Minibinder variants against the Miro domain of mitochondrial Rho GTPase 1

The target is the Miro domain of mitochondrial Rho GTPase 1 from Cryptococcus neoformans var. neoformans serotype D.

Target sequence: RNVFLCYVLGATGSGKTSLLRSFVNRPFKGGEDGLGGYEPTTKVLSVVNSVEMEGVEKYLVLQEFGSKYESEILRNSKRLDMADIIIYVHDSSDTNSFSYISNLRQQYSLDHIPSIFVATKSDLDLAQQRHEVQPDVYCRRLGLQAPMAVSSRLGPLHNLWVAITRVALD

Starting binder sequence: PSETEAEKKELIATIQDEQAFVRALFEGLFAYLEKSGGPGAKQIMREARRHKARILRVFKETLQDVKAD

Co-folded model of the target and the binder:
């Protein structure tokens, strides 16, 4: 498999849109930017770019949805099962952003879909969390990798895109 | 019964907009692969066409379900 559909879930302000824009602004092989989609009425953002993995190009289609439409998608098993992976994004500086994604997982029973967690803004002092359950503990209890930390500046993210691809392959 | 006809129309339009958006995104990927694809681009193209077809079928079924409701 070389093409993967990835749903990106996270609270407003979690940094998910910045991640998608960072992904599409990476050059394709040969220096061209990835493909970015139009923002429709529901604020759907879809982007595609490649990730080189072990000498082979993989293609990730990342989609995020506005909160109203997100509920319609998560409620529909046919739409939900289209995803090869769910990428859960939370803001390290905002405990409510982690509660948002943990609540989505329980409310919509998302455990059957391969998952990866991303912690944005990991470099800010405000990132010191007073979560009721620490995100890394939460992930460990589920048998998942600890959240991958990303700085507020979004520096080089190649390892993140590779990790997403490896999880989607499994 | 909870939804108005206006809410149903809005949902249908939203799904149709997403459908058009996804179609355009995959057509852009096909154009990229035709222009700049390396070895194995033909296999990736076939895989992407199958993925697009699956996604569009799910949109069609979803629209039918919403309209029938």
């Amino acid at each position: 498999r070389n093409v993967f559909l990835c749903y990106v879930l996270g609270a407003t302000g979690s940094g998910k849109t910045s991640l998608l824009r960072s992904f599409v602004n990476r050059p394709f092989k040969g220096g061209e930017d990835g493909l970015g989609g139009y923002e429709p009425t529901t604020k759907v953002l879809s982007v595609v770019n490649s990730v080189e993995m072990e000498g082979v190009e993989k293609y990730l289609v990342l989609q995020e949805f506005g909160s109203k439409y997100e509920s319609e998608i998560l409620r529909n098993s046919k739409r939900l099962d289209m995803a090869d992976i769910i990428i859960y994004v939370h803001d390290s500086s905002d405990t409510n952003s982690f509660s948002y994604i943990s609540n989505l997982r329980q409310q919509y029973s998302l455990d059957h879909i391969p998952s990866i967690f991303v912690a944005t803004k990991s470099d800010l002092d405000l990132a010191q969390q007073r979560h009721e359950v620490q995100p890394d503990v939460y992930c460990r209890r589920l048998g998942l990798q600890a959240p991958m930390a990303v700085s507020s500046r979004l520096g080089p993210l190649h390892n993140l895109w590779v990790a997403i691809t490896r999880v989607a392959l499994d | 019964p909870s939804e108005t006809e206006a809410e149903k129309k809005e949902l249908i339009a939203t799904i149709q907009d997403e459908q058009a958006f996804v179609r355009a995104l995959f057509e852009g990927l096909f154009a990229y692969l035709e222009k700049s694809g390396g070895p194995g681009a033909k296999q990736i193209m076939r895989e992407a066409r199958r993925h697009k077809a699956r996604i569009l079928r799910v949109f069609k079924e979803t629209l039918q379900d919403v309209k029938a409701d």

All structures and changes in binding described here are predicted, not measured.

The first candidate makes T14I, F21M and Y32K in the starting binder, with no effect on affinity expected. I14 rests on target Y69 as the threonine does, and M21 stays against target Y38 and S46. K32 gives up the tyrosine's contact with target Y59 for a salt bridge to target E32, while binder K35 loses its own bridge to that residue, so the gains may simply offset the losses. The start remains the working design.

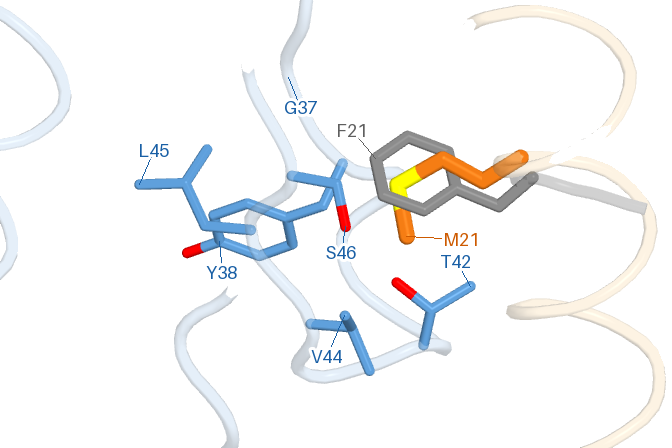
F21M beside target Y38, V44 and S46, with the old side chain in gray, the new one in orange and target residues in blue. Each close-up shows one of several predicted models, with close polar atoms joined by dashes; only those that persist from model to model count as bonds in the text.

Following G28F, I44M and H51V, the complex shows improved predicted binding. Binder G28, in the first helix, only grazes target L35, whereas a phenylalanine there lies against target F28, G34 and L35. In the second helix, M44 keeps the contacts with target N2 and Y59, and V51 the contact with target V3. The newly covered nonpolar surface at position 28 is a plausible cause, though it is not tested alone. All three changes enter the working design.

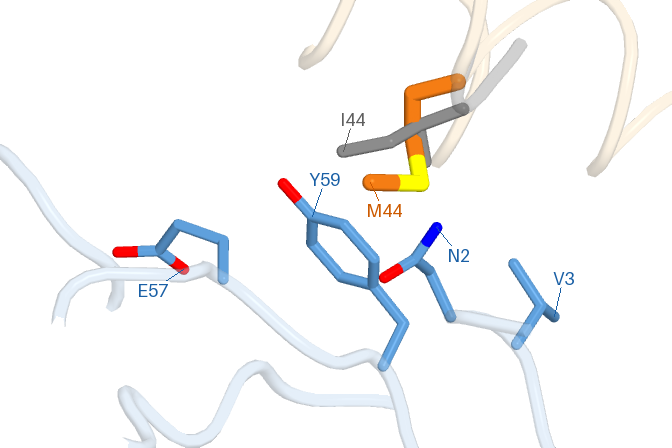
I44M with target N2, V3, E57 and Y59.

With D17A, T62D and D65E, modelled binding suffers badly. The local contacts do not explain this: A17 hardly meets the target, D62 gains a hydrogen bond to target N76 and a salt bridge to target R79, and E65 preserves a bridge to target K78. Farther away, binder L11, I15 and E18 lose their packing against target E72, Y69 and V44 respectively, which may reflect a less well seated first helix. The changes are dropped.

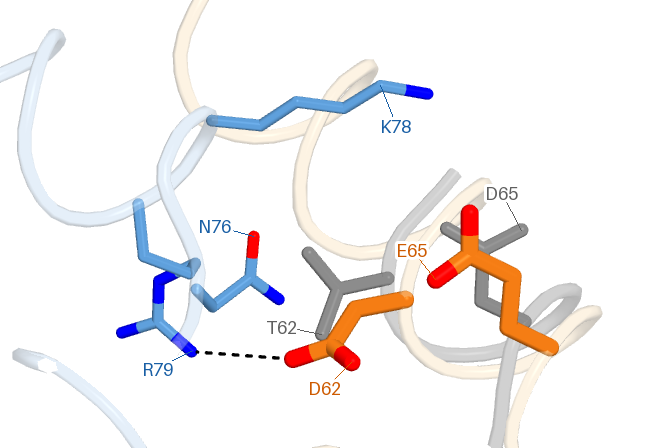
T62D and D65E near target N76, K78 and R79.

The expected effect of D17M, L33W and V51W on affinity is detrimental. M17 makes no lasting contact. W33 adds target V3 and a hydrogen bond to target Y59, and W51 reaches beyond target V3 to L5. However, the binder shifts, and its L25 comes away from target S46 and V48. The two bulky rings may fit against the target's strands only by displacing other packing. The working design stands.

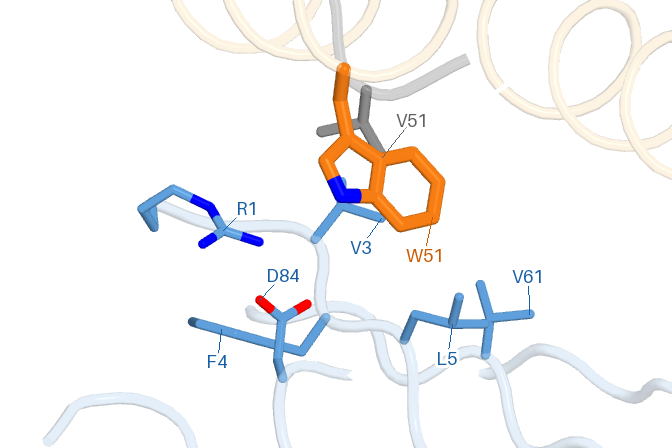
V51W among target V3, F4, L5 and V61.

Following E47H, I55L and F59W, predicted binding is severely impaired. In the working design, E47 hydrogen-bonds to the backbone of target N2 and V3, I55 sits on target L5 and M82, and F59 lies against target R79. The candidate cannot be placed reliably on the target, so there are no new contacts to compare and no single change can be blamed. None is kept.

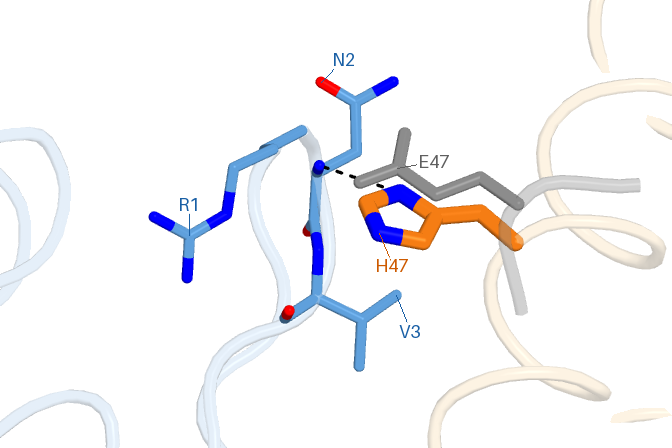
E47H with target R1, N2 and V3.

As for Y32K, M44S and F59L, computed binding improves. K32 leaves target Y59, stays on target F28 and pairs with the acidic target E32. The small hydroxyl side chain of S44 hydrogen-bonds to target N2 while still touching target Y59, and L59 holds the contact with target R79 using less bulk. Binder L29 also gains target V48, and binder T62 bonds to target N76. Y32K appears in the neutral first candidate too, so the benefit may depend on its companions or background. All three are carried forward.

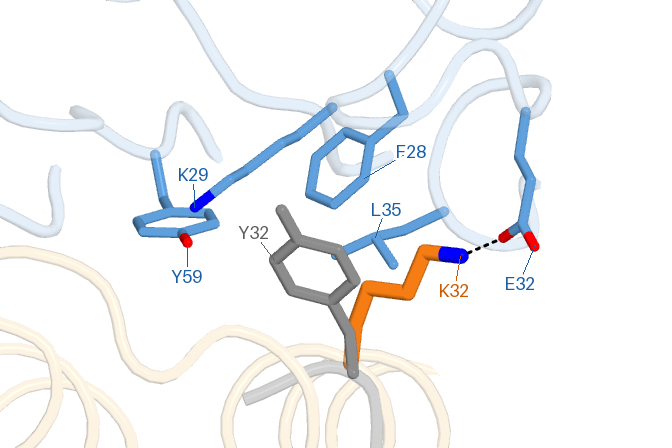
Y32K among target F28, E32, L35 and Y59.

No effect on affinity is expected from F21M, F28K and K32R. M21 finds target V44 and S46, where F21 only brushes target Y38. Binder F28, which now rests on target G36, becomes a lysine lying against target L35. R32 retains the bridge to target E32 and adds a hydrogen bond to the backbone of target D33. The extra contacts bring no net gain, and the working design stays as it is.

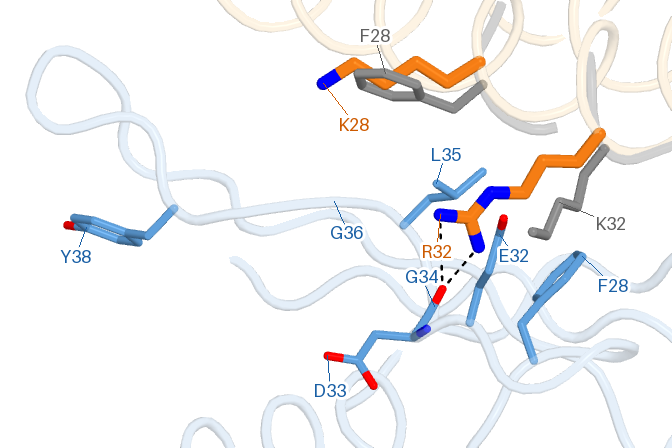
K32R and F28K near target F28, E32, D33 and L35.

Following F28K, K32H and G38L, the complex shows essentially unchanged predicted binding. K28 again meets target L35, and H32 exchanges the salt bridge for a hydrogen bond to target Y59. In the binder's loop, L38 reaches target E57, which the glycine does not. The binder also shifts, forming new salt bridges along its first helix but losing packing there on target Y69 and E72. These effects may cancel, and the candidate is set aside.

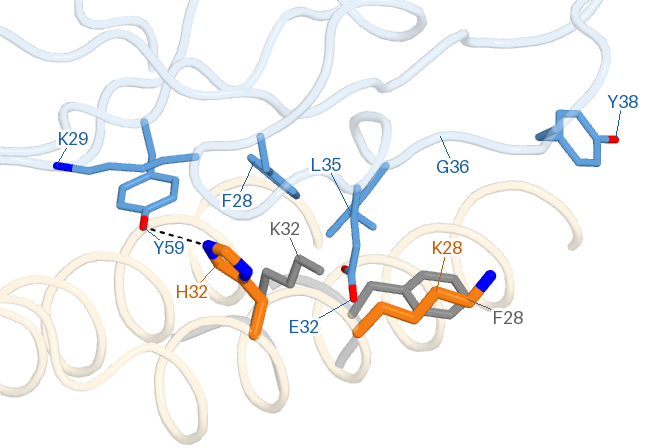
K32H and F28K with target F28, E32, L35 and Y59.

With D17A, L29F and K32F, modelled binding is unaffected. A17 loses only a marginal contact with target T41. F29 keeps target V48 and Y59 and extends to target V3 and L35, while F32 replaces the salt bridge with nonpolar packing. Binder L25 meanwhile loses target S46 and V47, so the larger rings seem to redistribute the packing more than strengthen it. These changes are not adopted.

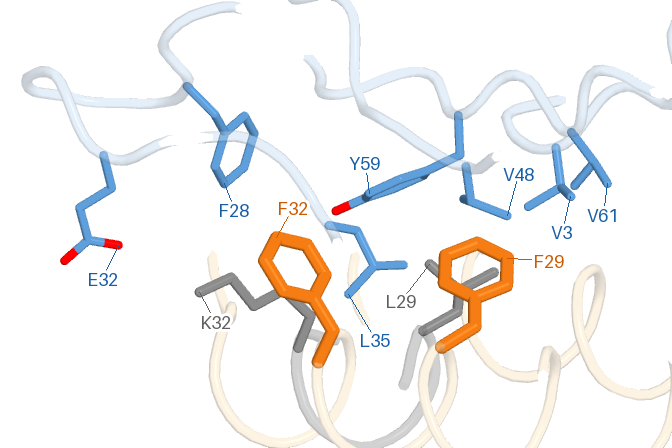
L29F and K32F among target V3, F28, L35, V48 and Y59.

The predicted effect of F21M, K32F and T62D on affinity is negligible. M21 settles against target Y38, P40 and V44. F32 spreads over target F28, K29, G30 and Y59, while binder K35 takes over the bridge to target E32. D62 bonds to target N76 just as the threonine does. Both T62D and D17A have now appeared in neutral candidates, which suggests that their earlier steep loss involves D65E, the combination or the older background. The working design is retained.

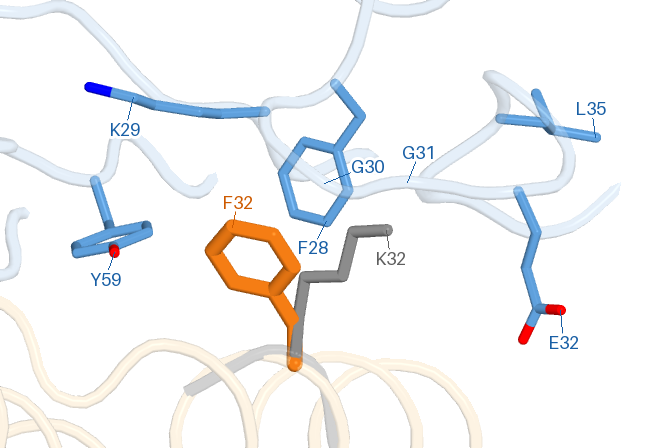
K32F beside target F28, K29, G30, E32 and Y59.

Following T14I, Q43E and I55M, computed binding is about the same. I14 lacks the hydroxyl that bonds to target K43 but still lies against that residue and target Y69. Binder position 43 stays at the fringe, near target N2. M55 covers target L5 and M82 as the isoleucine does, suggesting that this hydrophobic patch accepts more than one shape. Nothing is carried forward.

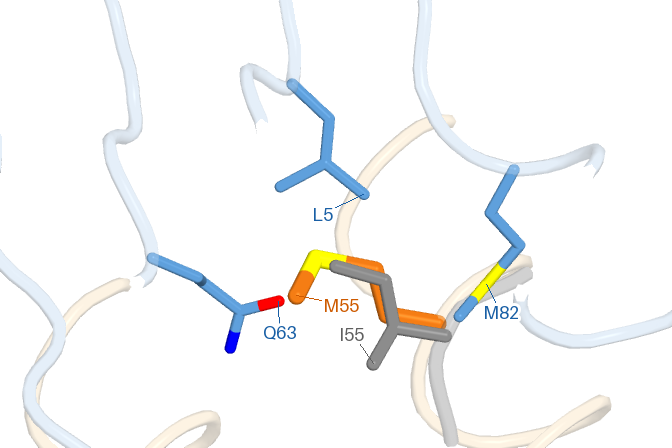
I55M with target L5, Q63 and M82.

In the case of L25V, G38H and S44F, predicted binding suffers. L25 lies along the target strand at S46, V47 and V48; the shorter, beta-branched valine loses target V47, though it picks up target G37 and V61. H38 makes only glancing contact. F44 forfeits both the serine's hydrogen bond to target N2 and its contact with target Y59, and binder L29 leaves target V48. A poorer fit across the strands is a possible cause, and the changes are discarded.

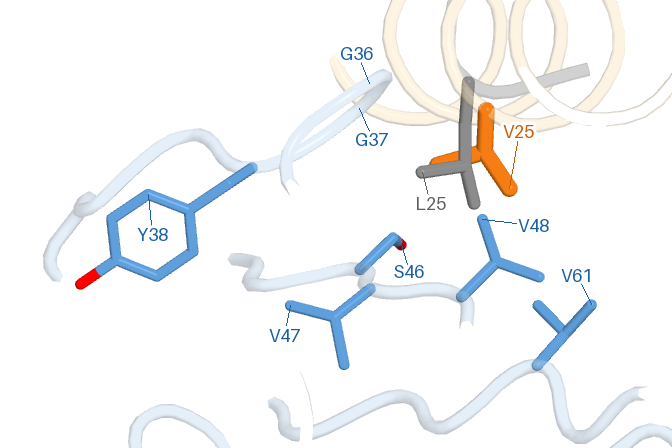
L25V near target G37, S46, V47, V48 and V61.

For S44N, V58W and T62S, no effect on affinity is expected. N44 preserves the hydrogen bond to target N2 and the contact with target Y59. W58 keeps target R79 and M82, leaves target K78, and reaches target I73 and N76, bonding to the latter as S62 lets go of it. With binder E10 also losing its bridge to target K68, the exchange appears to be even. The working design is unchanged.

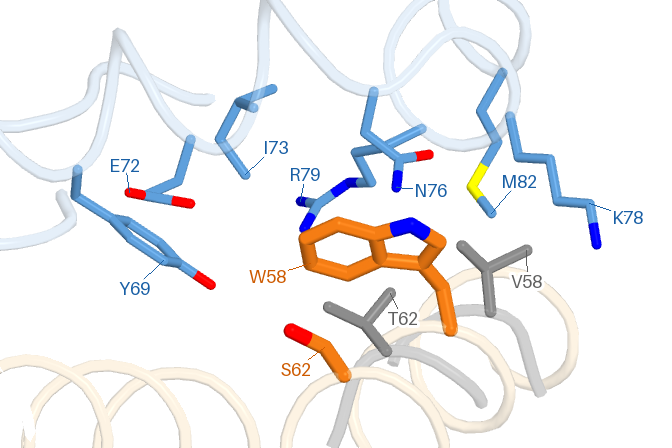
V58W and T62S among target I73, N76, K78, R79 and M82.

Following E3Y, G38L and V51M, the complex shows improved modelled binding. Near the binder's N-terminus, Y3 leans on target E72 and hydrogen-bonds to it, whereas the like-charged glutamate has no stable contact. L38 again meets target E57. V51 by now scarcely reaches target V3, but M51 extends across target V3, F4, L5 and V61. A flexible methionine may fill this site more easily than the rigid tryptophan tried earlier, although no change is isolated here. All three join the working design.

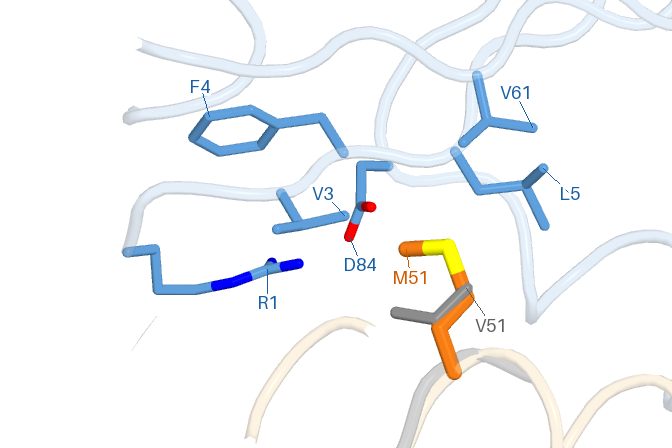
V51M among target V3, F4, L5 and V61.

As for E47W, R54L and T62H, predicted binding is unaffected. W47 still covers target R1, N2 and V3 but without the glutamate's backbone hydrogen bonds, and L54 likewise stays on target M82 without bonding to its backbone. H62 bonds to target R79 in place of N76. The bonds made by E47 therefore seem replaceable, so their loss alone is unlikely to explain the earlier E47H candidate. These changes are not kept.

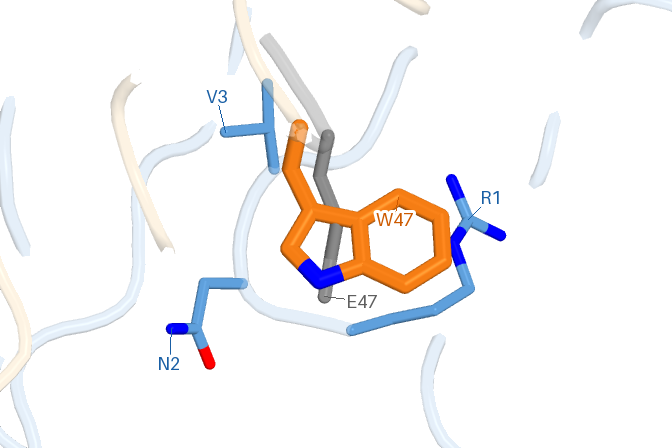
E47W with target R1, N2 and V3.

The expected effect of A24V, I55V and V58E on affinity is neutral. V24 just reaches target Y38. The shorter V55 loses target L5 and E58 loses target R79, but both stay on target M82. Binder L25 gains target V61 and binder K32 regains its bridge to target E32, which may compensate. The working design stays in place.

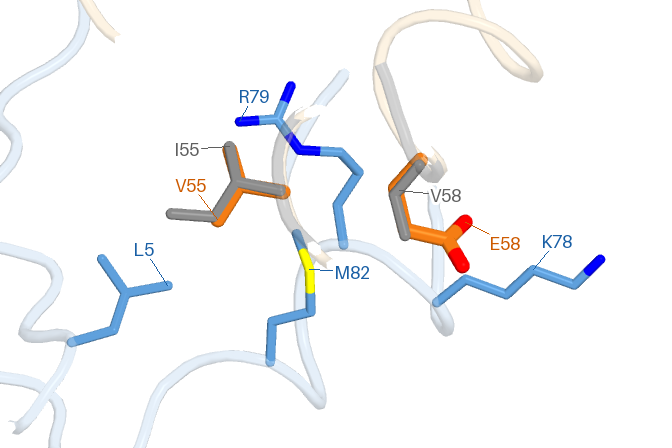
V58E and I55V near target L5, K78, R79 and M82.

The best design overall is the working design that took up E3Y, G38L and V51M. It differs from the start by E3Y, G28F, Y32K, G38L, I44S, H51M and F59L, and is predicted to bind far better, with a confidently modelled interface.

Final binder sequence: PSYTEAEKKELIATIQDEQAFVRALFEFLFAKLEKSGLPGAKQSMREARRMKARILRVLKETLQDVKAD

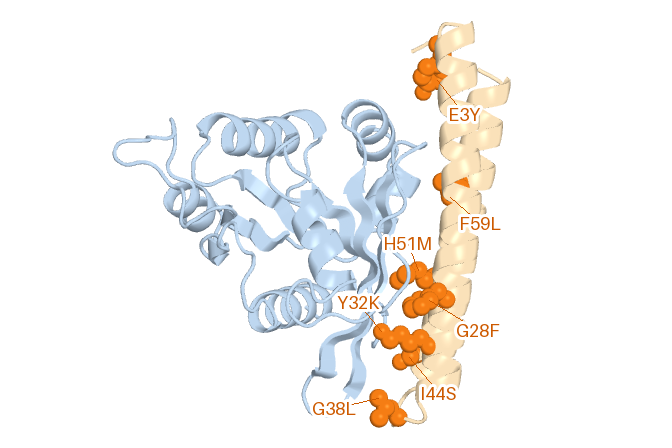
The whole final complex, with the target in pale blue, the binder in pale orange and side chains that differ from the start as orange spheres.

The predictions favor a binder that lays hydrophobic side chains across the target's strands and adjoining loop. Leucines at binder positions 25, 29 and 33 cover target S46 to V48 and Y59, and a phenylalanine at 28 covers target G34 and L35, though lysine is tolerated there. A long, flexible residue at 51 reaches target V3 to L5 and V61. Aliphatic residues at 55, 58 and 59 suit the helical surface around target R79 and M82, with some latitude at 55 and 58.

Around that core, the favored design places binder Y3 at target E72, E10 at target K68, E18 among target Q63, Y69 and R79, and E61 at target K78. Binder L11, T14 and I15 surround target Y69, and binder L38 meets target E57. A small polar residue at 44 and glutamate or tryptophan at 47 engage the target's N-terminal residues, while binder positions 21, 32 and 62 accept varied side chains. Several of these contacts, including those of E18, are never varied, so their importance is inferred from the structure alone.

The predictions disfavor paired tryptophans at 33 and 51, and the set that shortens L25 while putting a bulky ring at 44. They weigh most heavily against E47H with I55L and F59W, and against D17A with T62D and D65E. Each warning applies to a combination, not a lone change. More generally, added contacts tend to bring no predicted gain when the first helix gives up existing packing in return.